Engineer: The target is an integral membrane protein from Pseudomonadota: MKRNFTWLAVALVVFSGGASASEYIFRDLMANTLPSPGCAAEAEAIAKATKPYNINNYSKRFCQTQGYGWYVSEVKDNGKAVCEDCTGADAGKKQCHVEDVVVTCKRLKPGTAGLIPGKS

The starting design is a 63-residue minibinder: SKKEFMDWLIGILAEYHPHLYDLFMKEKNKLNDDGDDDDNINDVEYRAARRFFEKYKDEILSQ

In silico complex, binder last:
């Protein structure tokens, strides 16, 4: 039992004092994109909404809504397209968005940004 | 590295210079909105971040 207390003390110090130069806080989000601008034929509207660049751009915005300093770490799920019929002059066309995008967001732990690259 | 610089800049602006953070994020979001494909968006954002830092570095470093 003595070794357990020593091991716990060393482990706590390693975990607590082992915080390295790259300390991040992580948060997972699930959110939907807004409809892509404009109406188009269904296949085109789906392709536009589900384009990886579009998903990644929205993922950056999702993380930004969490507060200052939040940034995308990873898109875990690109979600699924959902489409609605357009109206008026665009009747017969579609406008699509993506639902259930899962994003891991991160930010530097406050205070760790003091390591200025140009000053080191 | 480009990633370390970006993370540092975002963190420093977010914590100490919220008005510059707002300006930087508006510029960055505009670059993303203007893009439409697999262009080298990370490099475009990095170059923009370097220019932003040079423009405001006296304020950023003078805290």
């Amino acid at each position: 039992m003595k070794r357990n207390f020593t091991w716990l003390a060393v482990a706590l110090v390693v975990f607590s004092g082992g915080a390295s130069a790259s300390e991040y806080i992580f948060r997972d989000l699930m959110a939907n994109t807004l409809p892509s601008p404009g109406c188009a034929a269904e296949a085109e509207a789906i392709a536009k909404a589900t384009k990886p660049y579009n998903i990644n751009n929205y993922s950056k915005r999702f993380c930004q809504t969490q507060g200052y300093g939040w940034y995308v770490s990873e898109v875990k799920d690109n979600g699924k397209a959902v489409c609605e019929d357009c109206t008026g002059a665009d009747a017969g066309k579609k406008q699509c968005h993506v639902e259930d995008v899962v994003v891991t967001c991160k930010r530097l732990k406050p205070g760790t940004a003091g390591l200025i690259p140009g000053k080191s | 590295s480009k990633k370390e610089f970006m993370d540092w800049l975002i963190g420093i602006l977010a914590e100490y210079h919220p008005h510059l953070y707002d300006l930087f994020m508006k510029e960055k979001n505009k670059l993303n909105d203007d893009g439409d494909d697999d262009d080298n968006i990370n490099d475009v954002e990095y170059r923009a971040a370097r220019r932003f830092f040079e423009k405001y570095k006296d304020e950023i470093l003078s805290q």

How does it sit?

Analyst: Every structure here is modelled, and every effect on binding reflects a computed score rather than a measurement. The binder's I10, A14, P18, Y21 and D22, in its first two helices, gather around target Y68, G69 and Y71, while its W8 rests on target I116 and P117. Its second and third helices meet the target helix bearing Y53, N57, K60 and Q64.

Engineer: The first trial is D37Y, at a binder loop residue that grazes target Y53. What happens?

Analyst: It scores about level with the start, which remains the current lead. The tyrosine lies against target K51 and Y53, but binder D33 loses its hydrogen bond to target N57, perhaps cancelling the gain.

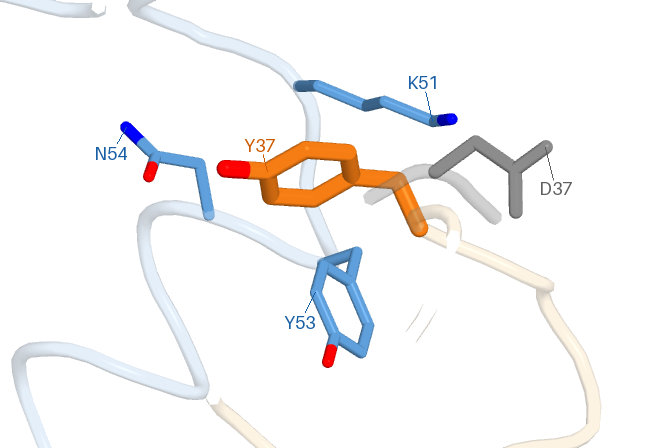
D37Y, with the old side chain gray, the new one orange, and target K51, Y53 and N54 blue. Only one of the repeated predictions is pictured each time, with dashes for its possible hydrogen bonds; the text follows the consensus of the predictions, so the two can differ.

Engineer: What about K3M, Y21S, N29L and G35L? K3 sits near the like charge of target K106, and Y21 covers target Y68 and G69, hydrogen bonding to the latter's backbone. N29 bonds to target Q64, and G35 brushes target Y53.

Analyst: This scores below the start. No reliable pose emerges, so the contacts cannot single out a cause.

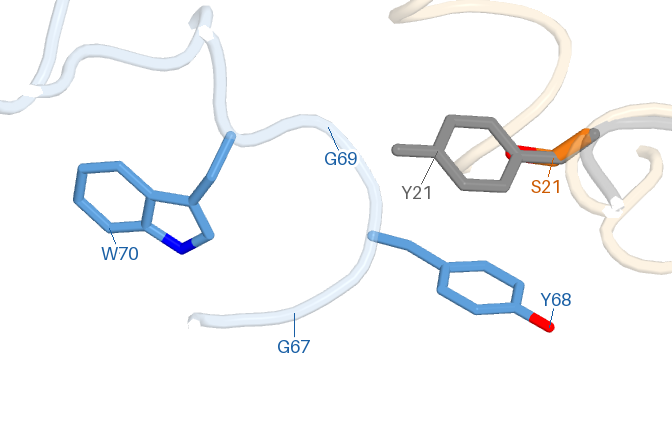
Y21S overlaid on the earlier pose, beside target G67 to W70.

Engineer: And Y21L with I41W, where I41 rests on target Y53?

Analyst: The pair scores below the start, with an uncertain pose. Leucine lacks tyrosine's ring and hydroxyl, though the bulky tryptophan could also be responsible.

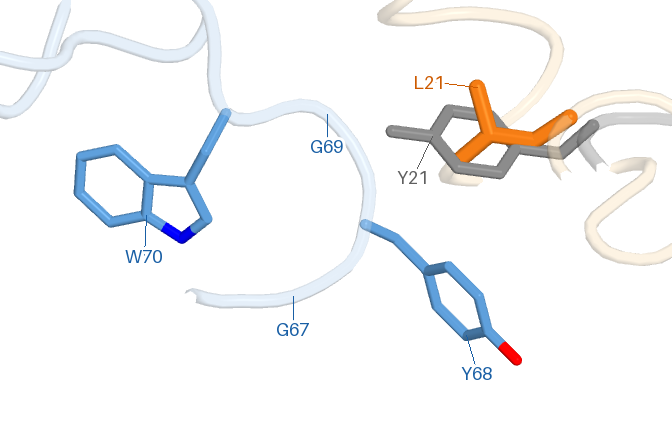
Y21L beside target G67 to W70.

Engineer: Y21M and N29I replace the hydrogen bond partners of target G69 and Q64. How do they fare?

Analyst: They score below the start and give no dependable placement. Losing those polar groups may be the cost.

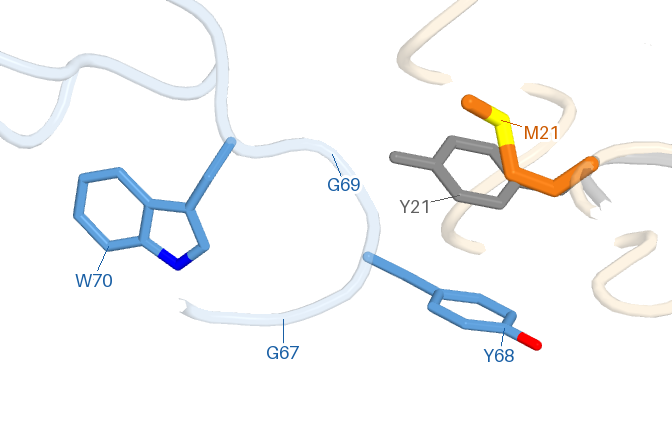
Y21M overlaid on the earlier pose, near target Y68 and G69.

Engineer: Next is Y21G with E45G. E45 forms a salt bridge with target K60.

Analyst: That scores below the start, its pose unresolved. Glycine removes both side chains and may loosen the helices.

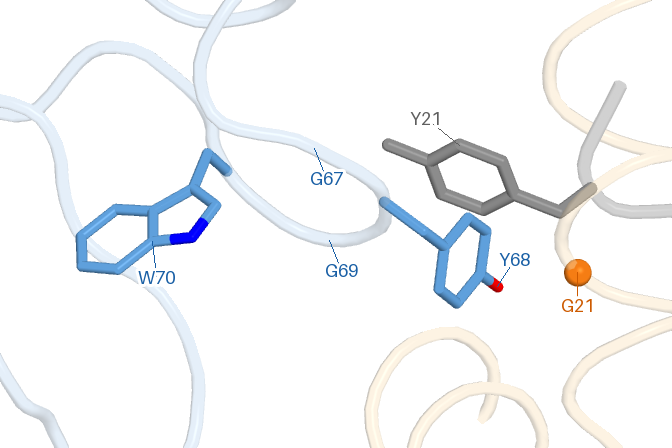
Y21G near target Y68 and G69.

Engineer: What of D7R and I10H, in the first helix? D7 touches target Y24, and I10 lies against target G69 and Y71.

Analyst: The variant scores below the start and cannot be placed reliably. Arginine might be repelled by target K106, or histidine might suit the patch less than a nonpolar side chain.

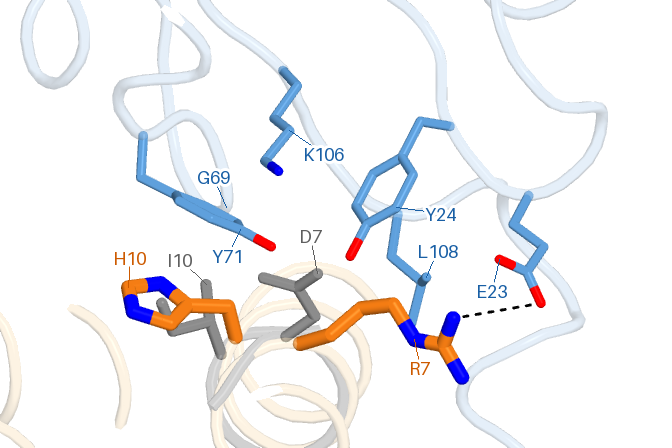
D7R and I10H with target Y24, G69, Y71 and K106.

Engineer: D37E lengthens the loop aspartate that grazes target Y53. Does it matter?

Analyst: It scores far above the start and becomes the current lead. E37 forms a salt bridge with target K51, probably because the extra methylene brings the charge within reach.

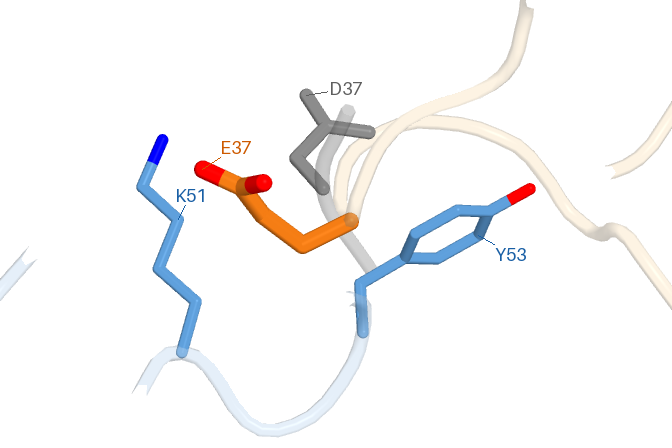
D37E with target K51 and Y53.

Engineer: On that background come I10L, A14L, E15I and E37D. On the target, I10 touches G69 and Y71, A14 touches Y68, E15 bonds to the G111 backbone, and E37 pairs with K51.

Analyst: Together they score far below the current lead, without a trustworthy pose. Undoing D37E probably contributes, though the helix mutations may too.

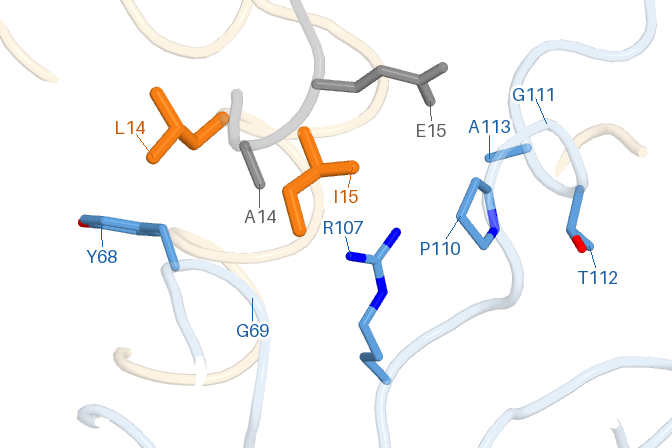
A14L and E15I near target Y68, G69 and G111.

Engineer: How about A14Q, N32R, I41L and R51E? A14 meets target Y68, N32 hydrogen bonds to target Y53 and K60, I41 touches target Y53, and binder R51 has no stable contact.

Analyst: The set scores far below the current lead. With the pose uncertain, the contacts offer no explanation.

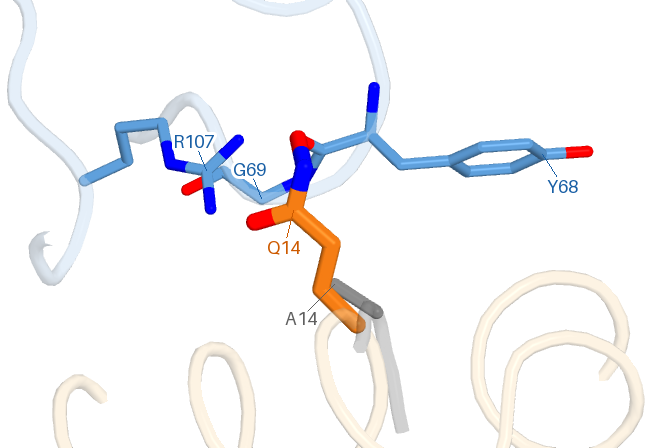
A14Q with target Y68, G69 and R107.

Engineer: Then N29T with D36E? N29 lies against target R61 and bonds to target Q64, while D36 skims target Y53.

Analyst: These score far below the current lead. T29 hardly reaches either partner, E36 adds nothing, and binder D22 loses its bond to target Y68. The lost hydrogen bonds are a plausible cause.

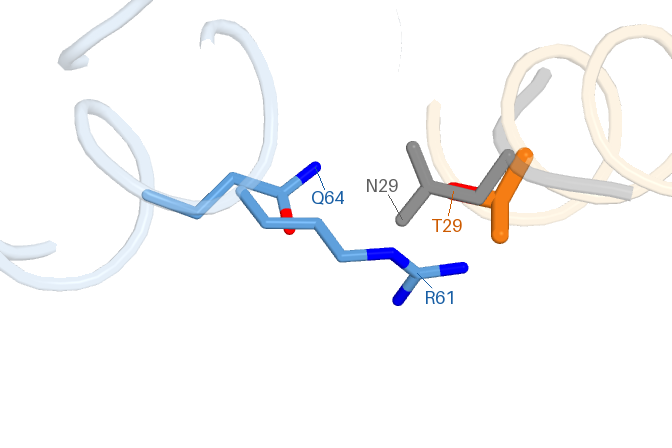
N29T with target R61 and Q64.

Engineer: E15N and N32W change the residues bonding to target G111 and to target Y53 and K60. What follows?

Analyst: A score far below the current lead. N15 bonds to target R107, K109 and T112, and W32 spreads over target N57, K60, R61 and Q64. The original bonds vanish, as does binder I10's contact with target G69, but this exchange doesn't clearly explain so large a drop.

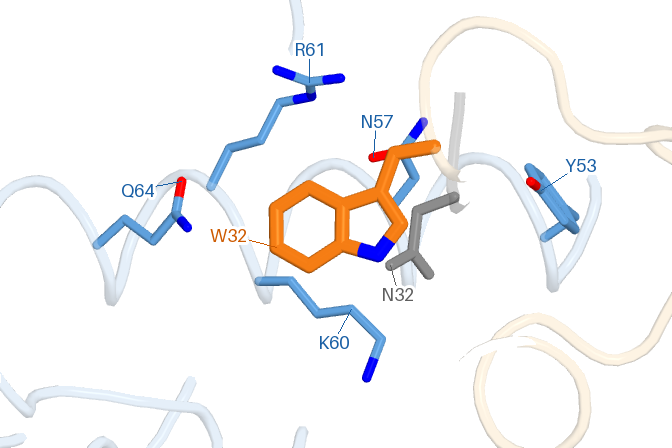
N32W among target Y53, N57, K60, R61 and Q64.

Engineer: Consider E4K, D7G, W8F and Y21W. E4 has no regular partner, D7 now bonds to target Y24 and Y71, W8 rests on target I116 and P117, and Y21 covers target Y68 and G69.

Analyst: That combination scores far below the current lead, and its placement is unclear. Several contact residues change at once, so none can take the blame.

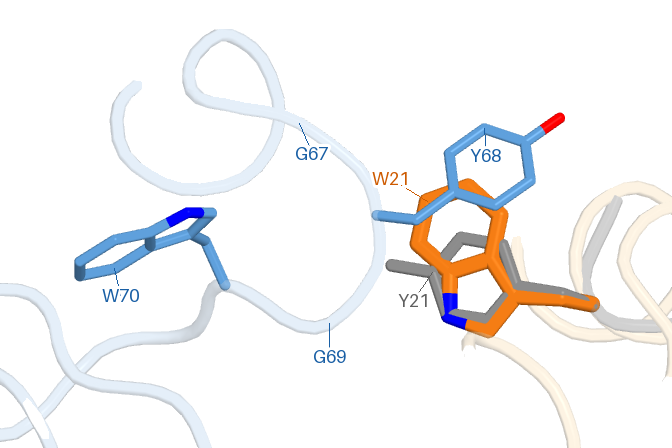
Y21W overlaid on the earlier pose, beside target G67 to W70.

Engineer: What does A14Q do alone, where alanine meets target Y68?

Analyst: By itself it scores far below the current lead, with no convincing pose. The spot seems to prefer a small side chain, which could also account for the earlier set containing A14Q.

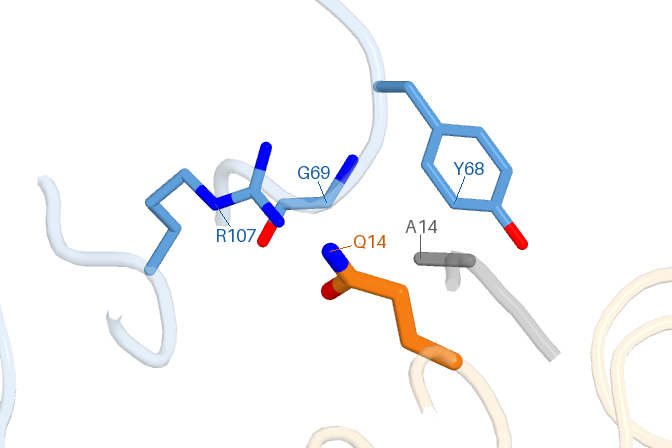
A14Q beside target Y68, G69 and R107.

Engineer: And D7V with G35Y? D7 bonds to target Y24 and Y71, and G35 brushes target Y53.

Analyst: They score below the current lead. V7 nestles against target Y24, Y71 and K106, and the Y35 backbone bonds to target Y53. These contacts may not repay the hydrogen bonds lost from binder D7 and D33.

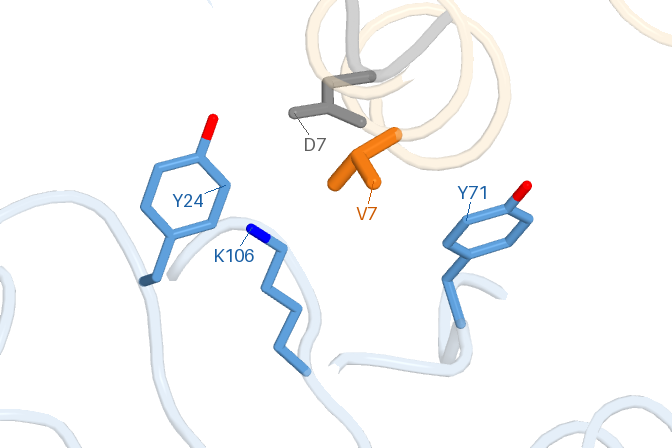
D7V with target Y24, Y71 and K106.

Engineer: W8Y swaps the ring resting on target I116 and P117. Any difference?

Analyst: It scores below the current lead. Tyrosine keeps both partners, so the contacts don't show why; perhaps its smaller ring buries less nonpolar surface.

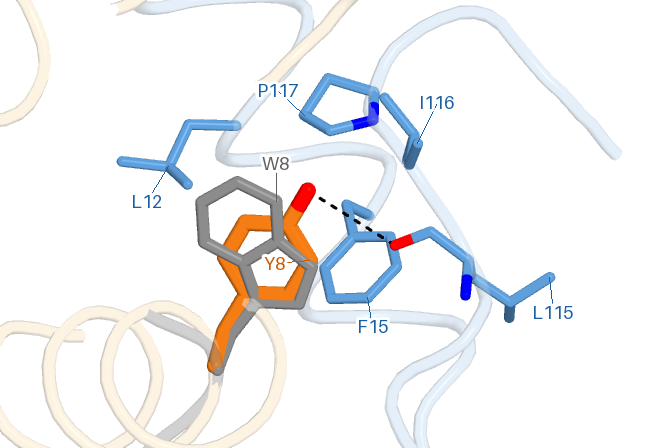
W8Y near target L115, I116 and P117.

Engineer: What about Y16F and N32F? Y16 has no consistent contact, while N32 bonds to target K60 and, through its backbone, to target Y53.

Analyst: The pair scores above the current lead and replaces it. F32 keeps the backbone bond and lies against target N57 and K60, while F16 only grazes target A113. Binder D38 also gains a salt bridge with target K51. F32 seems the likelier contributor, though neither mutation is isolated.

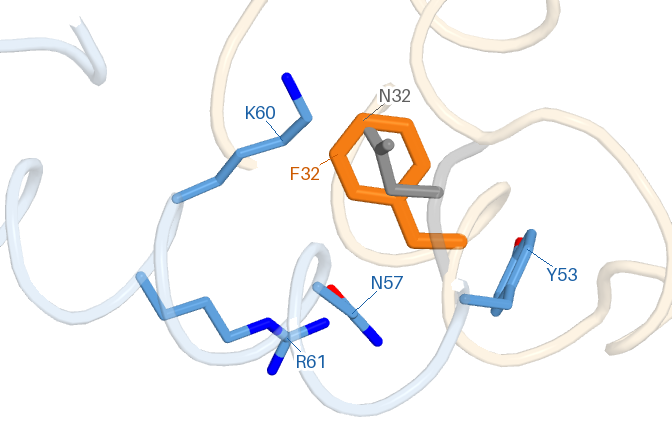
N32F with target Y53, N57, K60 and R61.

Engineer: Now take A14Q, F32Y, I41M and F53Y. A14 meets target Y68, F32 sits as described, and I41 touches target Y53, N56, N57 and K60. Binder F53 has no lasting contact.

Analyst: This variant scores below the current lead. Q14 does fit against target Y68 and G69 here, but binder P18 and D22 lose hold of that tyrosine, suggesting crowding. Y32 reaches target R61 but drops the backbone bond, and M41 keeps only target Y53.

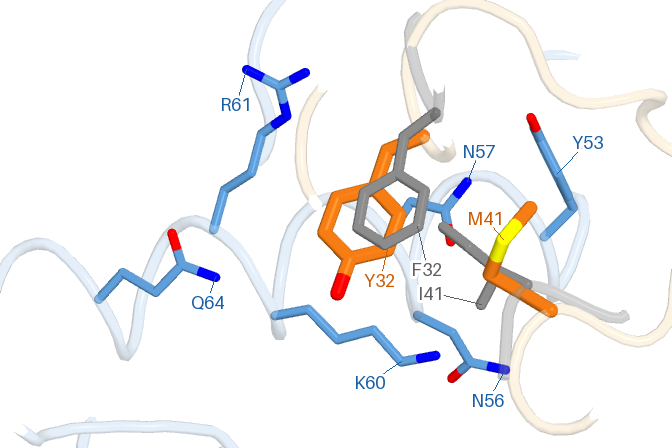
F32Y and I41M along target Y53, N56, N57, K60 and R61.

Engineer: How do F16Y, L31A, E37P and D39E fare? F16 grazes target A113, L31 skims target Y53, E37 pairs with target K51, and D39 rests on target Y53.

Analyst: They score above the current lead and are carried forward. P37 settles against target Y53, while the other three make only glancing contact. Proline may stiffen the loop, and binder D38's bridge to target K51 may make E37 dispensable, but the credit cannot be divided.

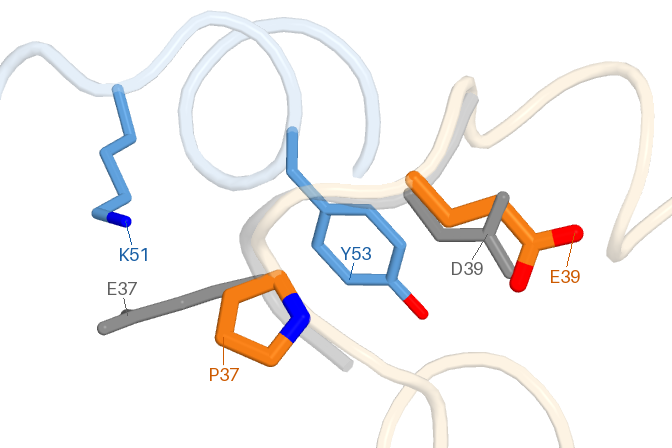
E37P and D39E with target K51 and Y53.

Engineer: And I10L alone, where isoleucine touches target G69 and Y71?

Analyst: That scores below the current lead. Leucine keeps Y71 but loses G69, suggesting that isoleucine's branching fits this surface better.

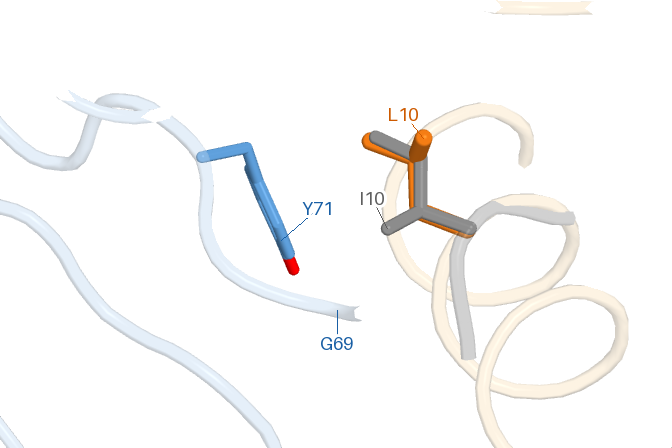
I10L with target G69 and Y71.

Engineer: Which design comes out best overall?

Analyst: The one differing from the start by L31A, N32F, D37P and D39E. It scores far above the start, with a confidently predicted interface: SKKEFMDWLIGILAEYHPHLYDLFMKEKNKAFDDGDPDENINDVEYRAARRFFEKYKDEILSQ

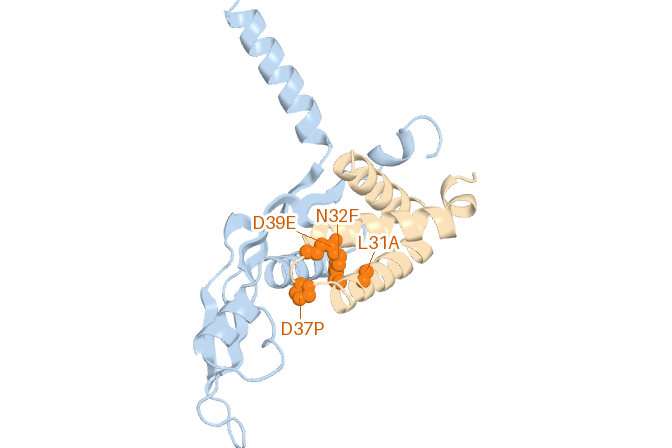
The final complex, with the target pale blue, the binder pale orange and side chains that differ from the start as orange spheres.

Engineer: So what does this target want from a binder?

Analyst: Around target Y68, G69 and Y71, the predictions favor a close fit: isoleucine at binder position 10, a small alanine at 14, and hydrogen bonding from D7, Y21 and D22. Every variant replacing Y21 scores lower, though always alongside other mutations. Against target I116 and P117, tryptophan is preferred at position 8.

Along the target helix, they favor the binder's polar N29 by target Q64, nonpolar F32 and I41 across target Y53 to K60, and acidic E45 by K60, although the evidence comes from combined mutations. The binder loop does best with an acid that reaches target K51, from position 37 or 38; with D38 in that role, proline suits 37.

They disfavor glutamine at 14, leucine at 10 and tyrosine at 8. Extra contacts are no guarantee either, since several variants that add them while disturbing existing ones score lower.